# Nanobody substitutions against a Treponema primitia protein

The target is a conserved plasmid protein from Treponema primitia: MGYEIRFLDSALEDVDSIIVYLSQFYPSTPQKFLDALERCTVNLKNNPVMYALYPDNPAFRRVVLSDYLVFYKVDEEKSLVEIYRILHGSRNLSQNIPEQGSQ

The starting nanobody, numbered sequentially along its chain: QVQLQESGGGLVQAGGSLRLSCAASGSISTILYSGWYRQAPGKEREFVAGISYSRSTFYADSVKGRFTISRDNDTVYLQMNSLKPEDTAVYYCAAVILSGSDSSDMYNYWGQGTQVTVSS

Predicted starting complex, target first:
């Protein structure tokens, strides 16, 4: 039995903002991003601890996905990967990543 | 599992209109992005129109002003006006959908396609 993936509302809002932003350049760019994110979710279902802990806040793990960073937590009791944020690598990550216990 | 089903294709004279529908069925939690692509014989599949979760819309230059994409719940529509013979193609619906319990499965789904033929 593998892990399930859950996108938190903040991550869904991030995805939507990314789609809107990318669409301004080429029509195929949002689809390429979504294809990459889909592959990332498959990897996480198969191996949720595949990616390293985020050093600045080890409550999270971090995936590099092109110019974007995917921040997630693993709930082993529920066999669940929770995706919290998807942020452009140039942003101020300390202000955009939920702190431990903030929920 | 999720299935996409296109409808509304057919034969129409140049200058006419068609309305394509793409109904998504199954264990759907959220449609993140959906749209229409088309493929004429001997050509690569090309993007036509897309709509985001927040319903922002995007169009290929070749259809701007003539085609309108919209979404109502789990059905995506493509209103095609002022059709030209160059619009003749098989039209495919595509969607990136979260499905399953707690929105846990993210997959890119494609329909089987619907033929649009525009006669001169």
């Amino acid at each position: 039995m593998g892990y399930e993936i859950r996108f938190l509302d903040s991550a869904l809002e991030d995805v939507d903002s990314i789609i809107v932003y990318l669409s301004q350049f080429y029509p195929s760019t949002p689809q390429k991003f979504l294809d990459a994110l889909e592959r990332c979710t498959v990897n996480l279902k198969n191996n949720p601890v595949m990616y390293a802990l985020y050093p600045d806040n080890p409550a999270f793990r971090r995936v590099v996905l092109s110019d974007y960073l995917v921040f997630y937590k693993v709930d082993e009791e529920k066999s669940l990967v929770e995706i919290y944020r998807i942020l452009h690598g140039s942003r101020n990550l300390s202000q955009n990543i939920p702190e431990q216990g903030s929920q | 599992q999720v299935q996409l089903q296109e409808s509304g294709g057919g034969l129409v004279q140049a200058g006419g209109s068609l309305r394509l529908s793409c109904a998504a069925s199954g264990s759907i939690s959220t449609i993140l992005y959906s749209g229409w692509y088309r493929q004429a014989p001997g050509k690569e599949r090309e993007f036509v129109a897309g709509i985001s979760y927040s319903r922002s819309t995007f169009y290929a230059d070749s259809v701007k002003g003539r085609f309108t994409i919209s979404r109502d719940n789990d059905t995506v529509y493509l209103q095609m006006n002022s059709l030209k013979p160059e619009d003749t193609a098989v039209y495919y619906c595509a969607a990136v959908i979260l499905s399953g319990s707690d929105s846990s499965d993210m997959y890119n789904y494609w329909g089987q396609g619907t033929q649009v033929t525009v006669s001169s």

All structures and binding outcomes here are computed predictions rather than measurements.

## S52W and Y53N

What do S52W and Y53N do in the nanobody's CDR2? They are predicted to weaken binding greatly, leaving no reliable pose. In the parent (the best design so far), both positions hydrogen-bond to D16 on a target helix. Tryptophan may crowd this site, while asparagine may lose tyrosine's packing.

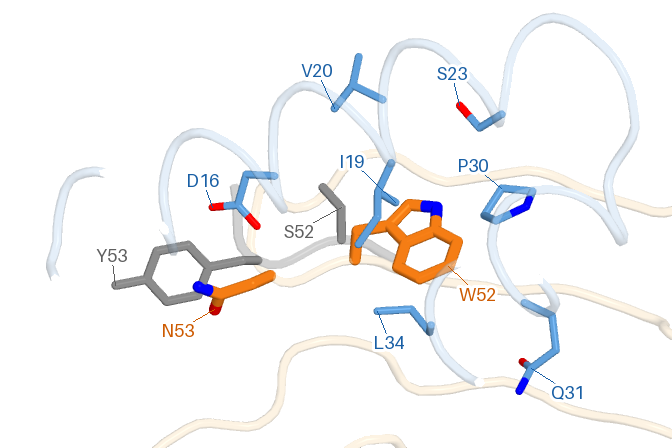
S52W and Y53N near target D16, I19 and V20, with old side chains gray, new ones orange and target residues blue. In every panel, a dashed line is a polar contact in that particular model; only those that persist from model to model count as bonds in the text.

## F58R

How does F58R in CDR2 fare? It is predicted to bind worse. Phenylalanine packs against target I19, V20 and S23, whereas arginine only grazes S23. A charged side chain probably suits this largely nonpolar patch poorly.

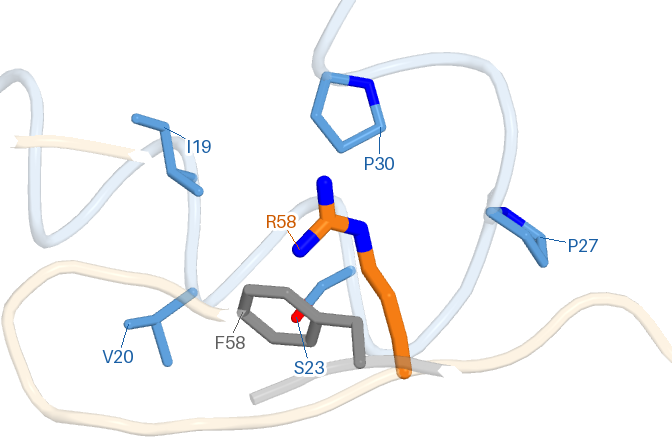
F58R beside target I19, V20 and S23.

## S103N and N108K

What follows from S103N and N108K in CDR3? The pair is predicted to strengthen binding and enters the parent. Position 103 makes only light contact either way. Position 108 trades hydrogen bonds to target D35 and E38 for bonding and packing with Q31, and binder L32 gains target V15. Lysine may suit the acidic surroundings, but neither substitution is isolated in this round.

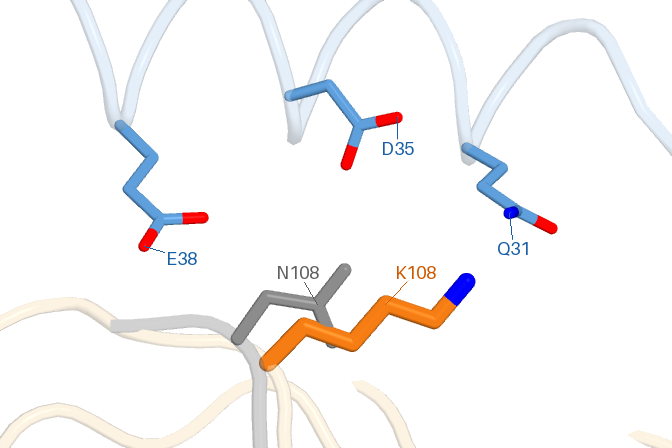
N108K with target Q31, D35 and E38.

## S104V and M106N

And S104V with M106N, also in CDR3? This variant is predicted to bind much more weakly, in a shifted pose. Methionine packs against target F7, L34, L37 and E38, while the shorter, polar asparagine just brushes E38. That lost packing is the likelier cause, since position 104 has little contact before or after.

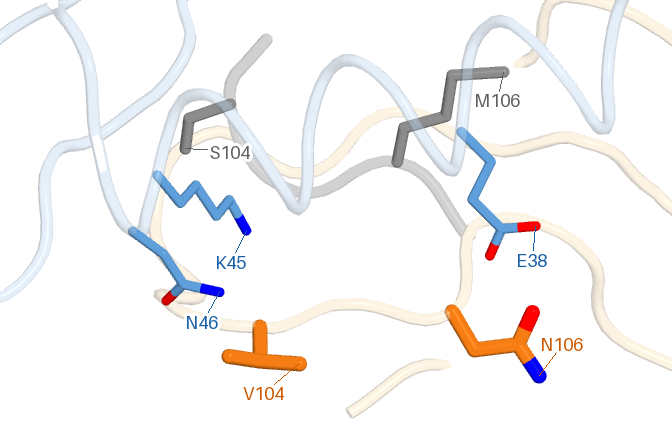
M106N and S104V near target E38 and K45, with the parent laid onto the new pose.

## L32S and S54T

What happens with L32S in CDR1 and S54T in CDR2? They are predicted to weaken binding sharply, and no dependable pose emerges. The parent's L32 packs on target V15, and its S54 hydrogen-bonds to target D16. Serine removes nonpolar bulk, and threonine's branch may disturb the loop.

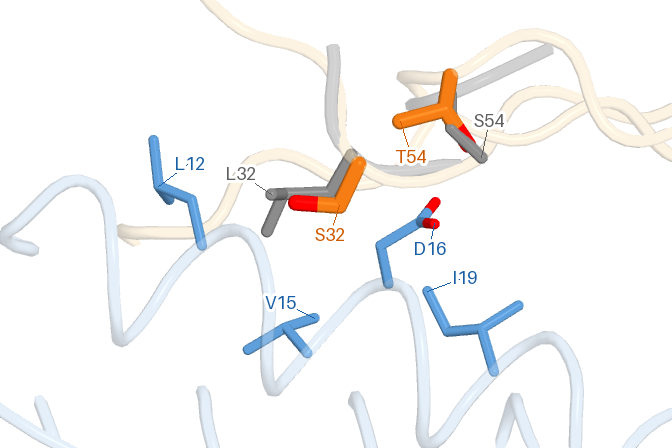
S54T and L32S near target V15 and D16, with the variant laid onto the parent's pose.

## L32I and S54R

How do L32I and S54R compare with the parent? Predicted binding is about the same, so the parent stays. Isoleucine remains nonpolar but only skims target V15. Arginine keeps the backbone hydrogen bond to target D16 and adds a salt bridge to E13, perhaps offsetting the lost contacts.

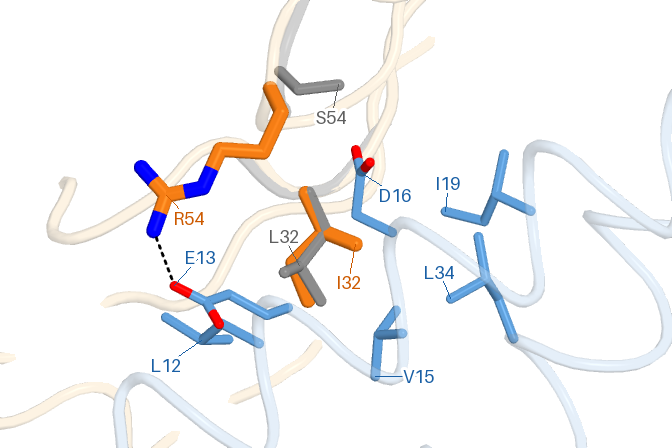
S54R and L32I beside target E13, V15 and D16.

## Y33F and D105S

What comes of Y33F in CDR1 with D105S in CDR3? The design is predicted to bind worse. Phenylalanine preserves tyrosine's packing on target I19 and L34, but serine reduces a salt bridge with target K45 to a hydrogen bond. The missing charge may be responsible, although binder L32 also loses its packing.

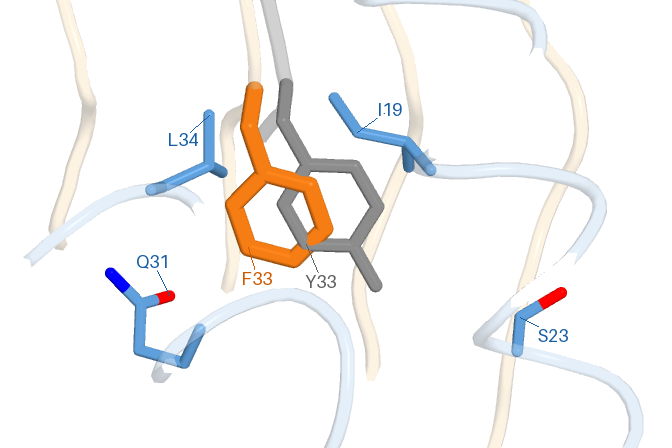
Y33F with target I19, Q31 and L34.

## L32F and F58L

Suppose L32F and F58L are made together? The variant is predicted to bind far worse and has no trustworthy pose. A ring may fit poorly where leucine meets target V15, and leucine may not replace the ring lying on target V20 and S23.

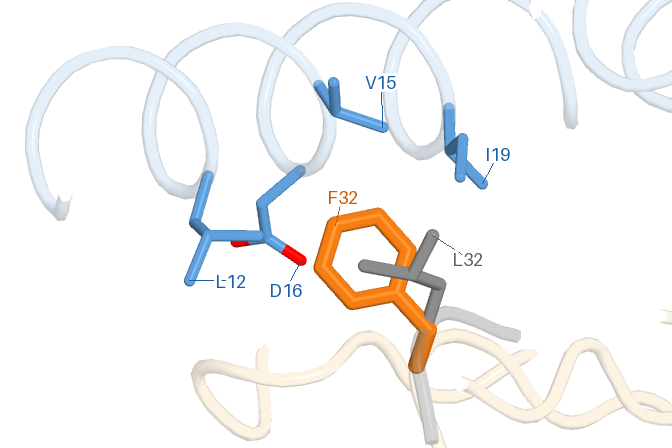
L32F near target L12, V15 and I19.

## V96I

What does V96I do in CDR3? It is predicted to weaken binding. Both side chains pack on target L34, so that contact does not explain the result. Binder L32 loses target V15, which may mean the extra carbon displaces neighbors.

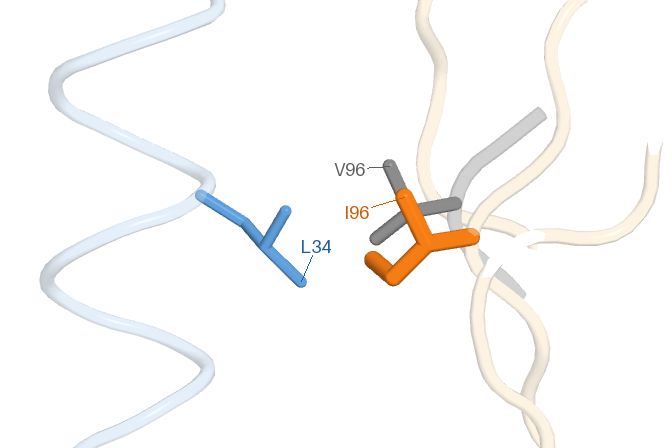
V96I beside target L34.

## L32W and S54H

What is the effect of L32W with S54H? The pair is predicted to bind much worse, without a credible pose. Rings replace the leucine on target V15 and the serine bonded to target D16, and either could be awkward to accommodate.

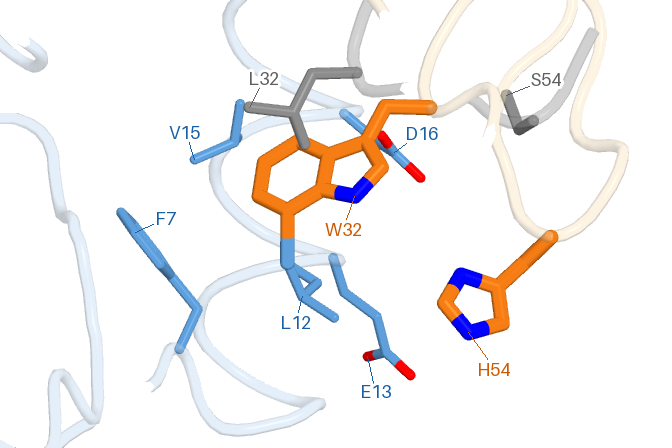
L32W and S54H near target L12, V15 and D16.

## L32W and S52A

And if L32W accompanies S52A? This too is predicted to weaken binding greatly, with no settled pose. Alanine lacks the hydroxyl that bonds to target D16. Tryptophan near target V15 is suspect in both rounds, but is never tested alone.

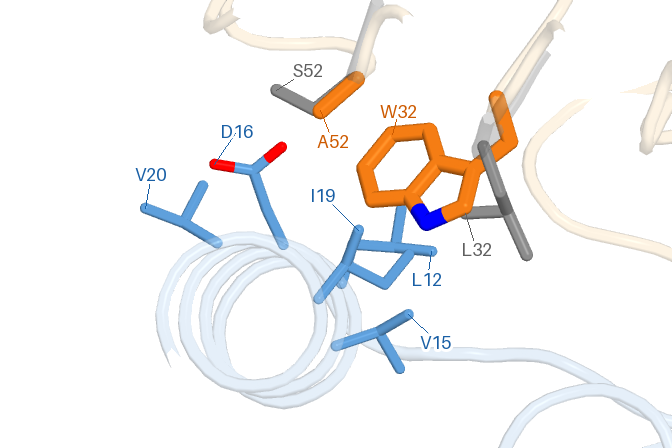
L32W and S52A near target V15, D16 and I19.

## L32N and S56D

How do L32N and the CDR2 substitution S56D fare? They are predicted to bind far more weakly, and the pose is uncertain. Asparagine replaces nonpolar packing on target V15, while aspartate puts a charge where serine grazes target V20. Both plausibly mismatch these hydrophobic residues.

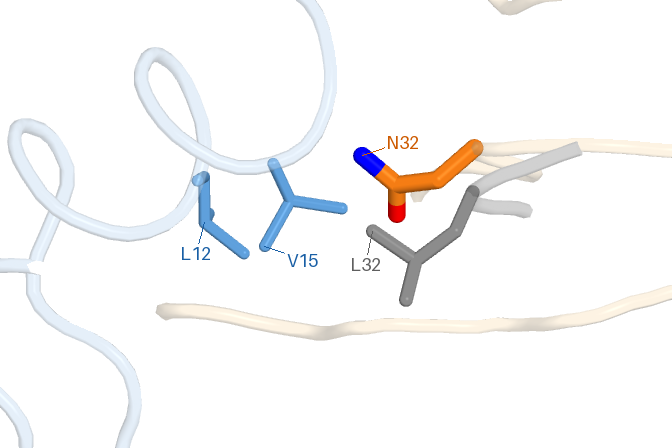
L32N beside target L12 and V15.

## S104Y and Y107K

What do S104Y and Y107K change in CDR3? The variant is predicted to bind more tightly and becomes the parent. Where serine has only glancing contacts, tyrosine packs on E4, R6 and L80 in the target's strands, and binder N103 gains a backbone hydrogen bond with target F7. Position 107 only brushes target E38 either way, so tyrosine is the likelier, though unproven, contributor.

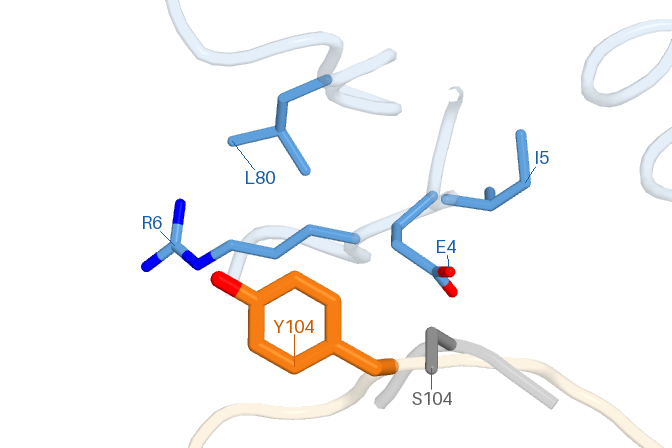
S104Y with target E4, R6 and L80.

## K108N

What if K108N restores the starting residue? The reversal is predicted to weaken binding. In this parent, lysine forms a salt bridge with target D35. Asparagine instead hydrogen-bonds to target Q31, D35 and E38, suggesting that positive charge matters more here than additional neutral bonds.

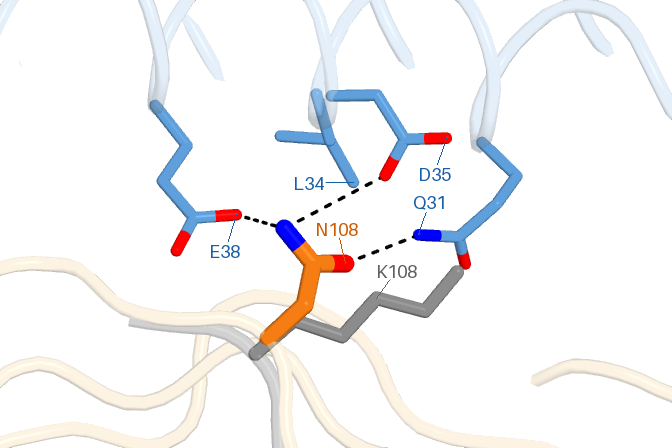
K108N with target Q31, D35 and E38.

## S52L and Y104D

What results from S52L with Y104D? The design is predicted to bind worse. Leucine swaps a hydrogen bond to target D16 for packing on D16 and I19. Aspartate gives up tyrosine's packing and sits near the like charge of target E4. Either could account for the decline.

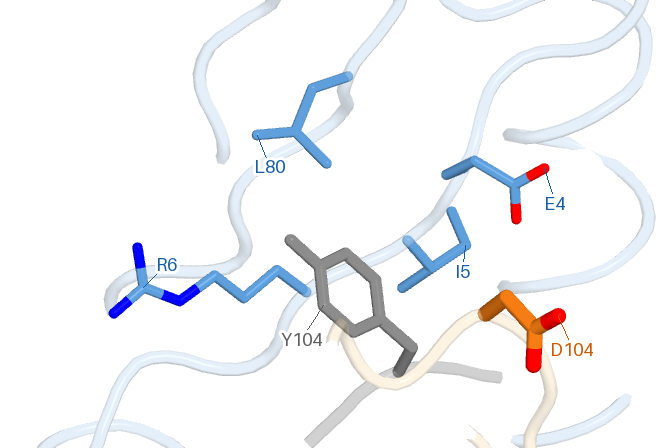
Y104D near target E4, R6 and L80.

## Y33L

How does Y33L fare in CDR1? It is predicted to strengthen binding and is carried forward. Leucine keeps the packing on target I19 and L34 and adds Q31. Binder S56 now packs on target V20, and binder F58 moves toward target P27 and P30. The smaller side chain may let the surfaces settle together, even though binder K108 loses its salt bridge.

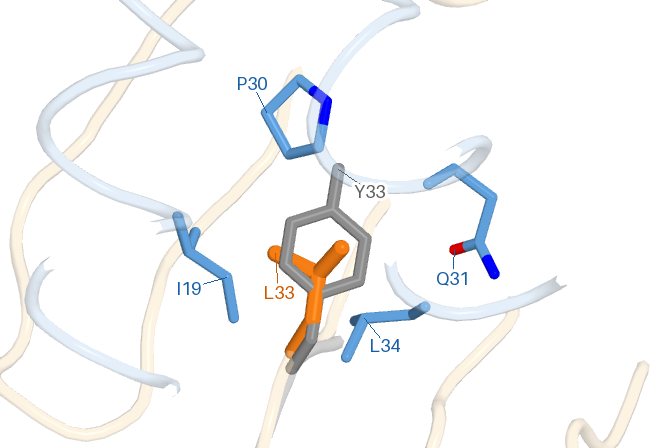
Y33L with target I19, Q31 and L34.

## L33M and Y104V

What about L33M with Y104V? Predicted binding is essentially unchanged, and the parent is kept. Methionine reproduces leucine's contacts with target I19, Q31 and L34. Valine packs on target I5 and R6 in place of E4, R6 and L80, so position 104 appears not to require a ring.

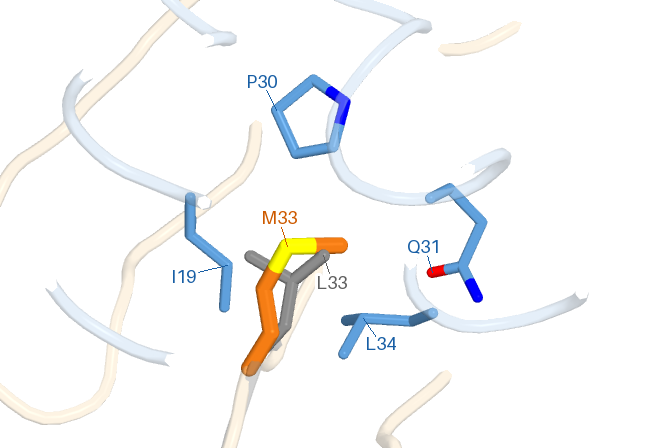
L33M with target I19, Q31 and L34.

## F58L and L98K

What happens when F58L joins L98K in CDR3? The pair is predicted to bind much more weakly, and the pose moves. Position 58 leaves target P27 and P30 for V20 and Q24, retaining S23. Lysine finds no stable partner where leucine packs on target F7, probably because charge suits that aromatic surface badly. The two effects cannot be separated.

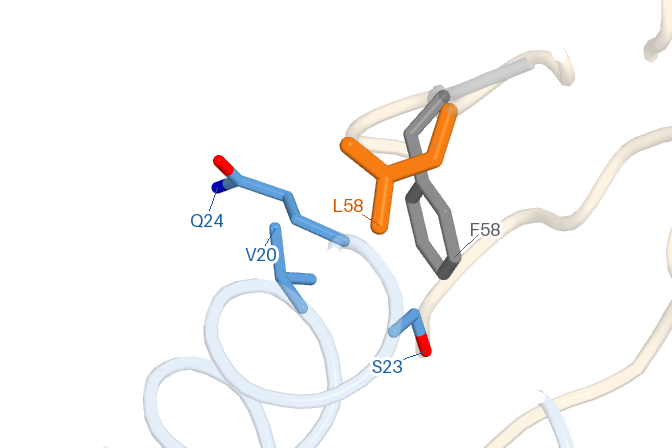
F58L near target V20, S23 and Q24, with the parent laid onto the new pose.

## The resulting design

The best design carries Y33L, S103N, S104Y, Y107K and N108K. It is predicted to bind far better than the start, with a confidently modelled interface.

Its sequence is: QVQLQESGGGLVQAGGSLRLSCAASGSISTILLSGWYRQAPGKEREFVAGISYSRSTFYADSVKGRFTISRDNDTVYLQMNSLKPEDTAVYYCAAVILSGSDNYDMKKYWGQGTQVTVSS

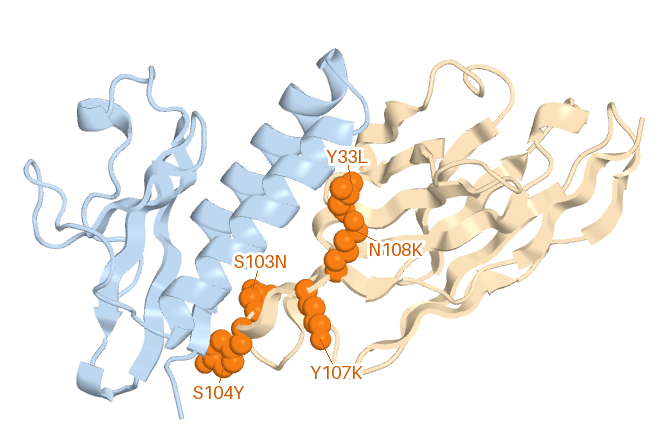
The final complex, with the target pale blue, the binder pale orange and side chains that differ from the start as orange spheres.

## What this target wants

The predictions favor nonpolar packing along the target's helices: binder L32 on V15, leucine or perhaps methionine at 33 on I19 and L34, V96 on L34, and F58 on S23, P27 and P30. Binder L98 and M106 cover target F7, while tyrosine or perhaps valine at 104 packs against the strands.

Among polar contacts, they favor binder S52, Y53 and S54 bonded to target D16, binder D105 paired with target K45, and lysine at 108 near target Q31 and D35.

They disfavor arginine at binder position 58, isoleucine at 96 and asparagine at 108. On the weaker evidence of paired substitutions, they also disfavor polar or aromatic residues at 32, replacing S52, leucine at 58, charge at 98, aspartate at 104 and a short polar residue at 106.